The starting design is a nanobody of 116 residues, modelled against a DUF4143 domain-containing protein from Sphingobacterium. All structures and binding changes here come from computation, not measurement.

Target sequence: MPSWASPYFYRTAAGAKVDLVIDAGNDKRIAIEIKRSMTPTLSKGFMNGCDDIQATHRFFVYPGYERFRLSKDVEAIPLKVMLKELSLILGI

Starting nanobody: QVQLQESGGGLVQPGGSLRLSCAASGDVSSILIMGWYRQSPGKQRELVATILIIGVTNHVYSVKGRFTISRENAKNAWYLQMNSLKPEDTGVYYCHAIDEDVDESWGQGTQVTVSS

Folding the sequences together gives this model.
Amino acid sequence: MPSWASPYFYRTAAGAKVDLVIDAGNDKRIAIEIKRSMTPTLSKGFMNGCDDIQATHRFFVYPGYERFRLSKDVEAIPLKVMLKELSLILGI
Amino acid sequence: QVQLQESGGGLVQPGGSLRLSCAASGDVSSILIMGWYRQSPGKQRELVATILIIGVTNHVYSVKGRFTISRENAKNAWYLQMNSLKPEDTGVYYCHAIDEDVDESWGQGTQVTVSS
């Protein structure tokens, strides 16, 4: 059976995060990690999950205001920018 | 500040249904992500479902097909419809919100008990 793209972890304490996977159709799959850190760092768990589901769009959402590249495949973006990107990808 | 209040929990037999409600008050215009979490005895609080203000939903695998998150724009409220309940669904259910600054708000929790 294939790997699952749904979020399944909850972090407690001072940085609870919500992991989102969105299947947008047309071979587009969006993986989102949300953290309160102003200095975003990529986790192996997120990158492995993205590879497993073959995510085509990979976003690290944080409380800052700037959009920038964390790696070749992952962008750090503000939450409002993430919503705008999702609306564009989904046509809504 | 955002205040969240759950309602709709209770005791139900396996196979039954419950509908949880979350009412938000305070600075609700900044809320962008709404959700439900649950915590079973002796376990960590875990995500159940999320809904983005743009209408996109996600549910964890263990509840897909049984639970549905939804929201009402005009009332600043969101819901968890829980069908085909199992004893494993027993726990305290918390509503949850994330605002544009990634600040979190939590409700006080409502007990759901599924027992024969």

Residues are numbered sequentially along each chain, without an antibody numbering scheme. The nanobody's CDR1 (Leu32, Ile33) and CDR2 (Leu52, Ile54) lie against a target helix bearing Leu79, Leu83 and Leu86. Further along CDR2, Val56 and Asn58 meet the target's strand residues Ile22 and Pro7. In CDR3, Val102 rests against the target's Arg36, Tyr62 and Pro63, while Glu100 and Asp103 form salt bridges with its Lys80 and Arg36, respectively.

Each step edits the nanobody and is compared with the incumbent, the best design so far.

Problem: Does Leu52Val/Val102Ile favor or disfavor binding?

Solution: It is predicted to disfavor binding. In CDR2, Leu52 packs against the target's Leu20 and Leu83, which the shorter valine only grazes. Ile102 keeps the backbone hydrogen bond to target Arg36 and reaches Ile34, Val61 and Leu79 as well. Lost packing at 52 may outweigh that extra reach, though either edit could be responsible.

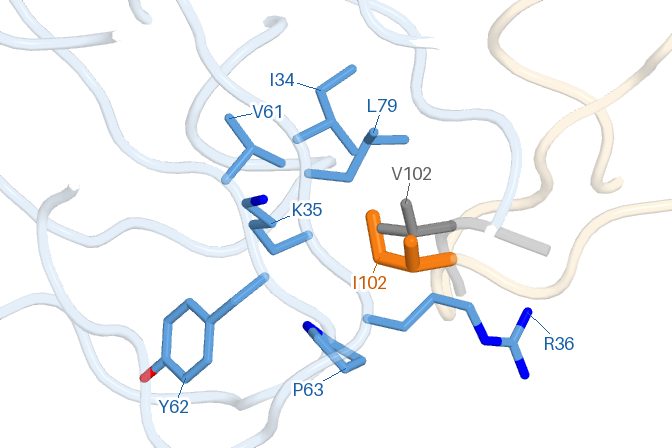
Val102Ile, with the old side chain in gray, the new one in orange, and target residues including Ile34, Arg36 and Tyr62 in blue. Dashes in these pictures mark polar contacts in a single prediction; the description keeps to bonds found in a majority of the models.

Problem: Does Leu52Arg/Val102Gly weaken binding?

Solution: Yes, the prediction is far weaker. The model cannot place this variant reliably, so there are no new contacts to read. Plausibly, arginine brings a charge among the target's leucines, while glycine removes the side chain that sits against its Tyr62 and Pro63.

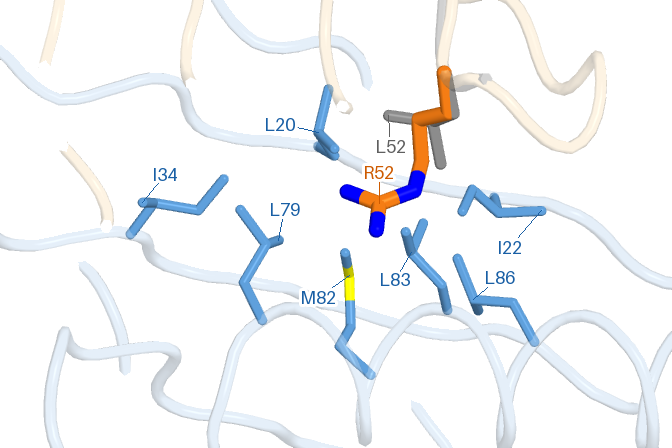
Leu52Arg, overlaid on the earlier pose, near target Leu20, Leu83 and Leu86.

Problem: What is the call on Leu52Met/Val102Leu: keep, cut or indifferent?

Solution: Indifferent; predicted binding is about flat, so the incumbent stays. Met52 trades the target's Leu20 for Leu86 while holding Leu83. Leu102 gains target Ile34, Val61 and Leu79 but lets go of Arg36, whose salt bridge passes from nanobody Asp103 to Glu104. These hydrophobic swaps seem to redistribute contacts without net benefit.

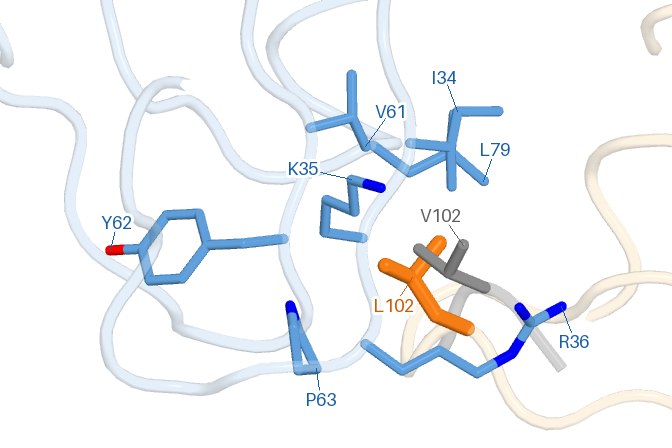
Val102Leu among target Ile34, Val61, Tyr62, Pro63 and Leu79.

Problem: What does Glu100Ile/Asp103Ser do to binding?

Solution: Decline, says the model. Ile100 still leans on the target's Lys80 but cannot pair with its charge, and Ser103 has no lasting contact where aspartate bridged to Arg36. Losing both CDR3 salt bridges is the likely cost.

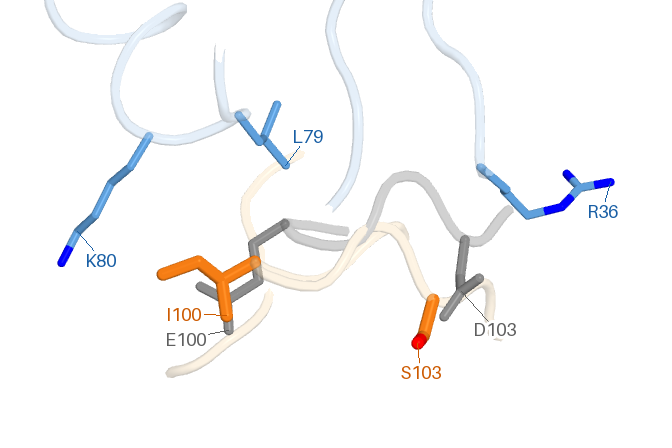
Glu100Ile/Asp103Ser with target Arg36, Leu79 and Lys80.

Problem: Would one expect His59Phe/Glu104Arg to bind less well than the incumbent?

Solution: No, comparable binding is expected. Neither original residue holds a steady contact. Phe59 in CDR2 now brushes the target's Phe9, and Arg104 in CDR3 hydrogen bonds to the backbone of its Ile34. These peripheral additions apparently count for little, and neither is kept.

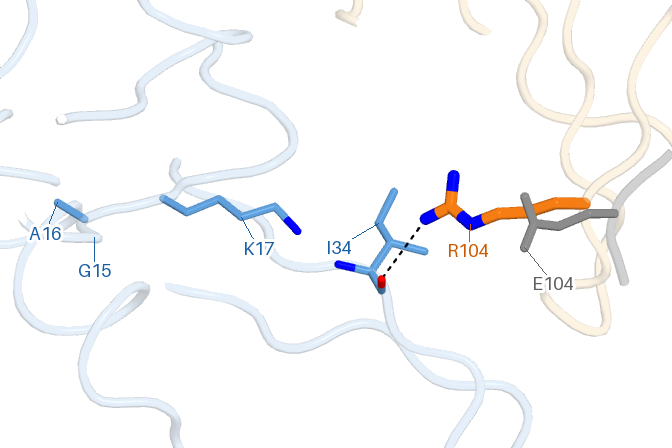
Glu104Arg near target Gly15, Ala16, Lys17 and Ile34.

Problem: Would Asn58Thr/Glu104Leu make a stronger or weaker binder?

Solution: Much weaker, as modelled, with no trustworthy bound arrangement. Asn58 packs against the target's Pro7, and a threonine, branched close to the backbone, may fit that spot poorly. Glu104 has no steady partner to lose. The known contacts do not explain so large a drop.

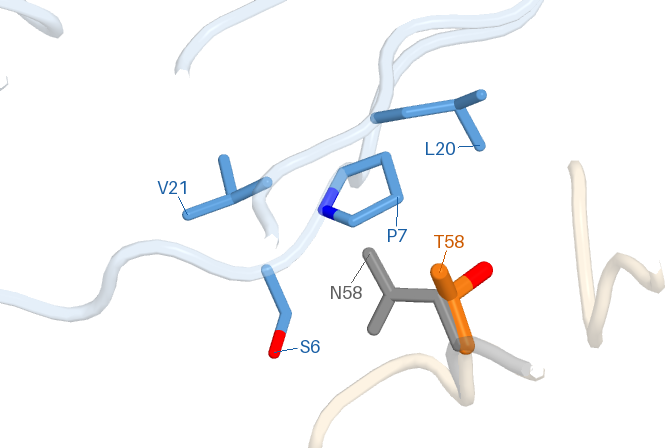
Asn58Thr, superimposed on the earlier pose, beside target Ser6, Pro7, Leu20 and Val21.

Problem: Is Leu32Ile/Val56Ser favorable or unfavorable for binding?

Solution: Strongly unfavorable in the prediction, and the docking becomes uncertain. Isoleucine reshapes the CDR1 residue lying on the target's Leu79 and Leu83, while serine puts a small polar group where valine meets its Ile22. Losing hydrophobic character at 56 is a reasonable suspect, but the pair cannot be separated.

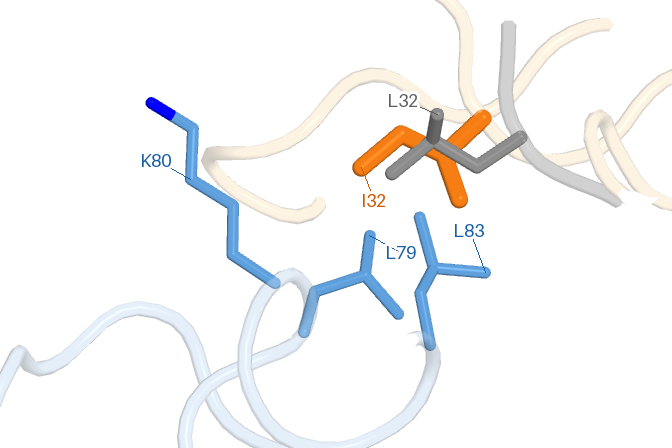
Leu32Ile beside target Leu79, Lys80 and Leu83.

Problem: Is binding weakened by Asp99Ser/Val102Gly?

Solution: Yes, computed binding falls sharply, and no dependable pose emerges. Asp99 in CDR3 only skims the target's Leu79, so it has little direct contact to give up. Gly102 again removes packing against target Arg36, Tyr62 and Pro63, and may also loosen the loop.

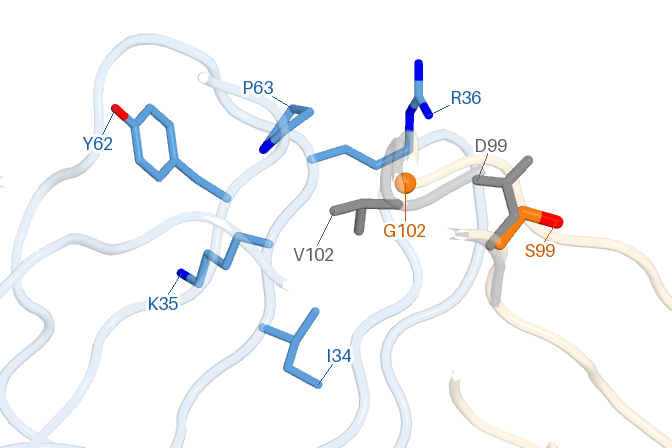
Asp99Ser/Val102Gly, laid over the earlier pose, with target Arg36, Tyr62 and Pro63.

Problem: Keep, cut or indifferent on Ile98Val/Asp103Pro?

Solution: Cut; predicted binding is far worse, and the model settles on no convincing placement. Ile98 makes only glancing contact with the target's Leu79. Proline at 103 cannot form the salt bridge to target Arg36, and its ring restricts the backbone, which could distort CDR3.

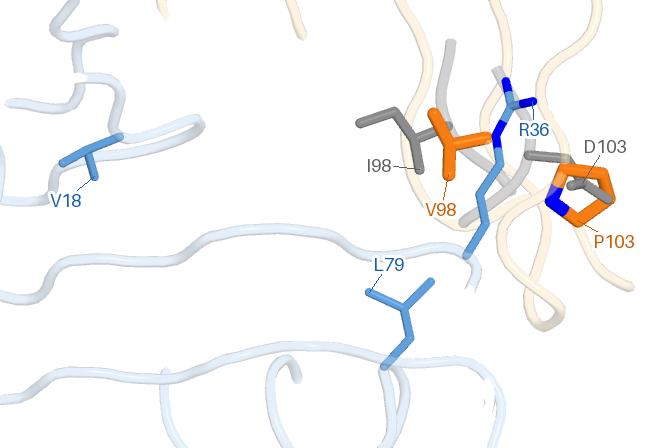
Ile98Val/Asp103Pro with target Val18, Arg36 and Leu79.

Problem: What verdict describes the effect of Leu32Gly/Asp101Arg on binding?

Solution: Improvement, by prediction, and this becomes the incumbent. Asp101 hardly reaches the target's Pro63 and Tyr65, whereas the longer arginine lies against Tyr65 and hydrogen bonds to it. Gly32 gives up most of the contact with target Leu79 and Leu83, but nanobody Ile53 now packs against Leu83, and Glu104 bridges to target Arg36. Arginine suits an aromatic partner and may drive the gain, although it is not tested alone.

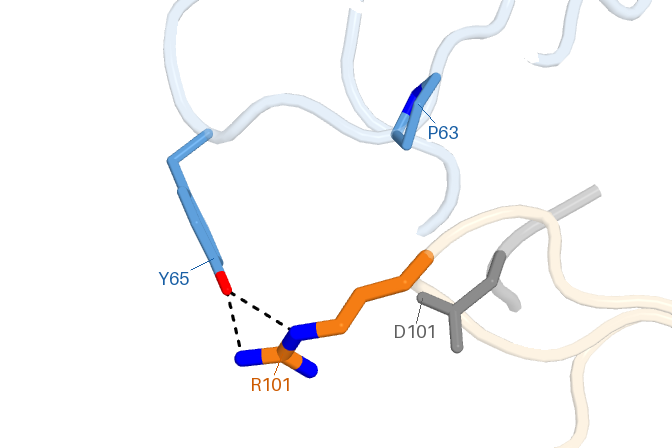
Asp101Arg beside target Pro63 and Tyr65.

Problem: Should Leu52Ala/Gly55Ala be expected to bind less well than the incumbent?

Solution: Yes, weaker binding is anticipated. Ala52 only grazes the target's Leu83, and Ala55 loses glycine's faint touch on its Met1. The nanobody shifts, gaining contacts with target Ile34 and Leu20 while its Ile53, Val56 and Asn58 slip off Leu83, Met1 and Pro7, respectively. As with valine earlier, a short side chain at 52 may leave CDR2 poorly seated.

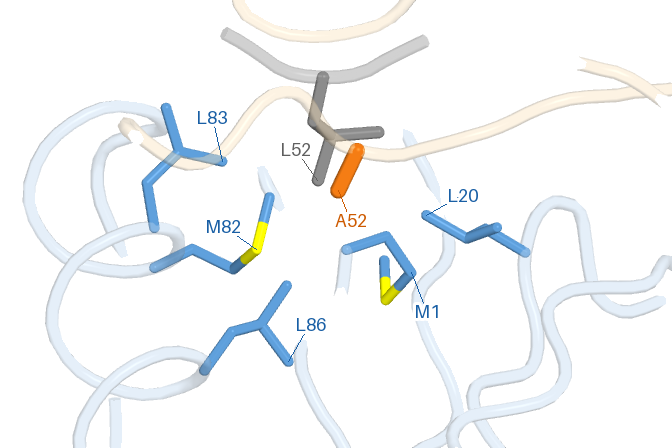
Leu52Ala with target Met1, Leu20, Met82, Leu83 and Leu86.

Problem: With Val56Ile/Asn58Phe, is the binder stronger or weaker?

Solution: Stronger, the model predicts, and both edits carry forward. In the incumbent, Val56 packs only against the target's Met1; isoleucine adds Pro7, Ile22, Leu86, Leu90 and Ile92. Phe58 forfeits asparagine's hydrogen bond to the backbone of target Tyr8, but retains packing with Pro7, Tyr8, Phe9 and Leu20 and adds Ile22. Together they probably bury more of the greasy surface between the target's strands and helix.

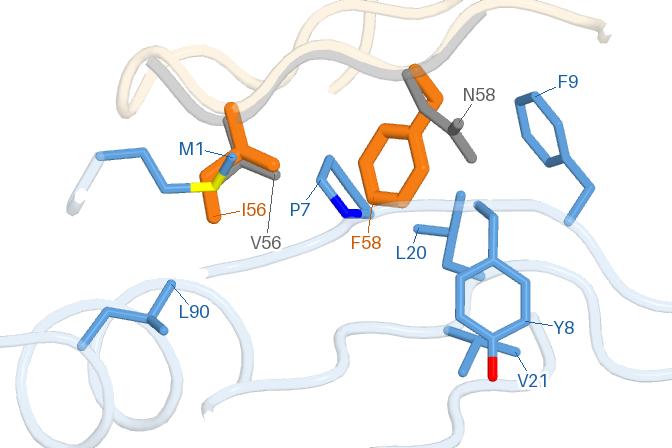
Val56Ile/Asn58Phe against target Met1, Pro7, Tyr8, Phe9, Leu20 and Leu90.

Problem: Does Arg101Asp/Val102Gly help or hinder binding?

Solution: It hinders predicted binding severely, leaving no credible pose. The edits remove the arginine that holds the target's Tyr65 and the backbone of Pro63, along with the valine packed next door. The starting design docks with Asp101, so suspicion falls more on Gly102, which accompanies a steep drop each time it appears.

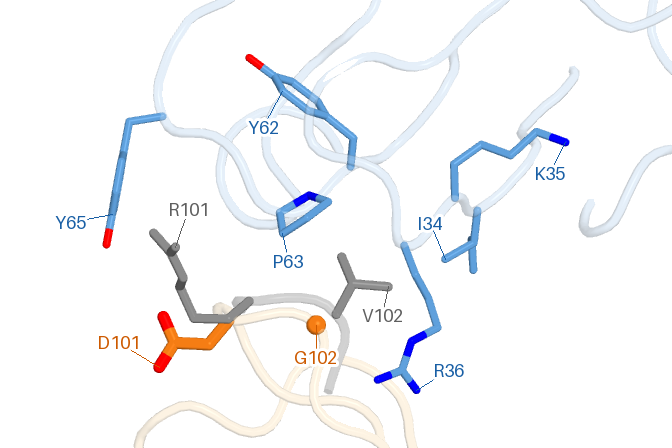
Arg101Asp/Val102Gly, placed on the earlier pose, near target Arg36, Tyr62, Pro63 and Tyr65.

Problem: Does Thr57Leu/Glu100Asp weaken binding?

Solution: No, it is predicted to strengthen it, giving a new incumbent. Leu57 in CDR2 just brushes the target's Pro7, as threonine did. Asp100 preserves both the packing and the salt bridge with target Lys80 on a shorter side chain. Nanobody Thr50 picks up target Phe9, but the contacts offer little else to explain the gain.

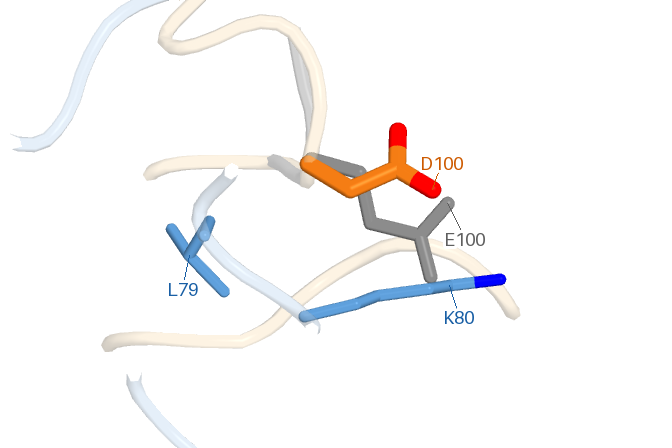
Glu100Asp next to target Leu79 and Lys80.

Problem: Is Phe58Tyr/Val102Ile a keep, a cut or a matter of indifference?

Solution: A cut; modelled binding worsens. Tyr58 stays on the target's Pro7, Tyr8 and Phe9 but loses Leu20 and Ile22, perhaps because its hydroxyl suits those nonpolar residues poorly. Nanobody Val60 also leaves Phe9. Ile102 reaches target Ile34 and Leu79 but lacks valine's backbone hydrogen bond to Arg36. Once more, extra reach at 102 comes with no overall benefit.

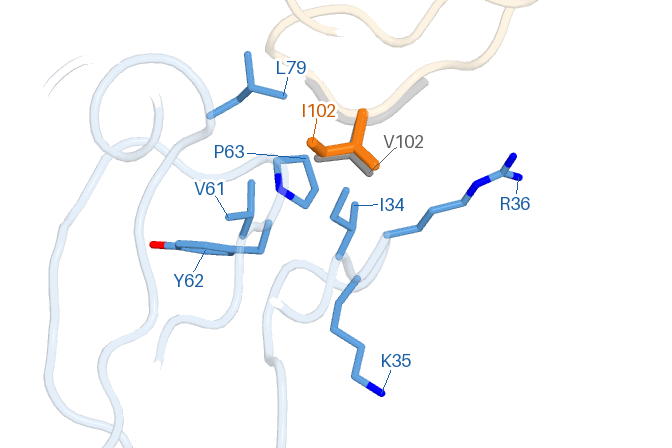
Val102Ile with target Ile34, Arg36, Tyr62, Pro63 and Leu79.

Problem: What is the binding consequence of Ile53His/Arg101Thr?

Solution: Decline, and a large one in the prediction. The more polar His53 keeps only a light touch on the target's Leu83. Thr101 loses Tyr65 and the hydrogen bond to Pro63, presumably being too short. Nanobody Thr50 and Phe58 also come off target Phe9, and Phe58 off Ile22, so the disruption extends beyond the edited sites.

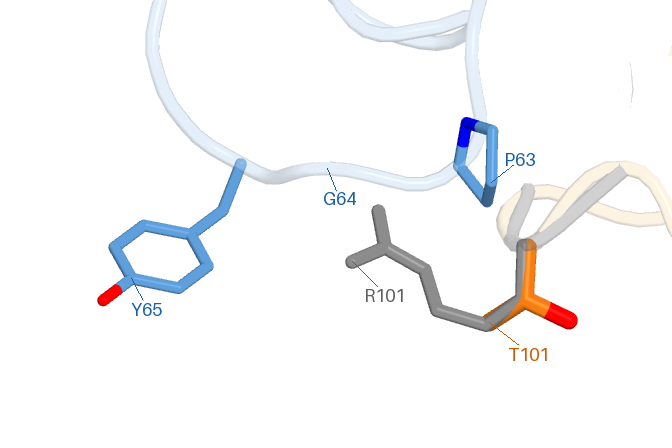
Arg101Thr beside target Pro63, Gly64 and Tyr65.

The best design overall carries Leu32Gly/Val56Ile/Thr57Leu/Asn58Phe/Glu100Asp/Asp101Arg. It is predicted to bind far better than the start, with a confidently modelled interface.

Final nanobody: QVQLQESGGGLVQPGGSLRLSCAASGDVSSIGIMGWYRQSPGKQRELVATILIIGILFHVYSVKGRFTISRENAKNAWYLQMNSLKPEDTGVYYCHAIDDRVDESWGQGTQVTVSS

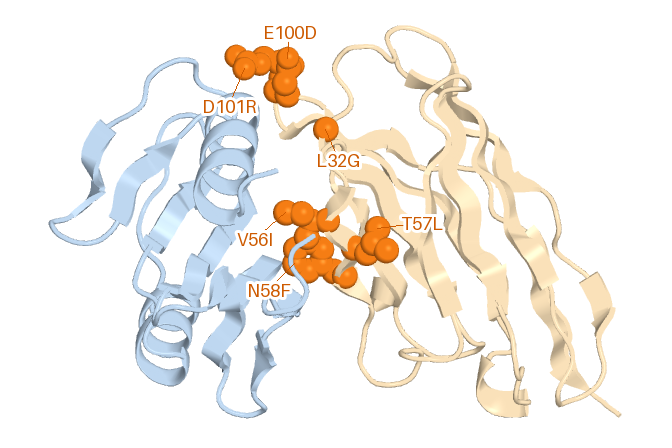
The whole final complex, with the target in pale blue, the nanobody in pale orange, and side chains that differ from the start as orange spheres.

Against this target, the predictions favor a broad hydrophobic CDR2. Nanobody Leu52, Ile53 and Ile54 cover the target helix around Leu83, with CDR1's Ile33 on Leu79. Ile56 spans the helix and strands, and Phe58 lies across target Pro7, Phe9, Leu20 and Ile22. In CDR3, they favor acidic residues at 100 and 103 facing target Lys80 and Arg36, arginine at 101 against Tyr65, and valine at 102 against Tyr62 and Pro63. Position 32 can do without a side chain, at least alongside Arg101.

The predictions argue against short or charged residues at 52, polar replacements at 53 and 56, threonine or tyrosine at 58, removing the CDR3 salt bridges, and especially glycine at 102. Because every edit comes paired with another, these preferences for single positions remain inferences.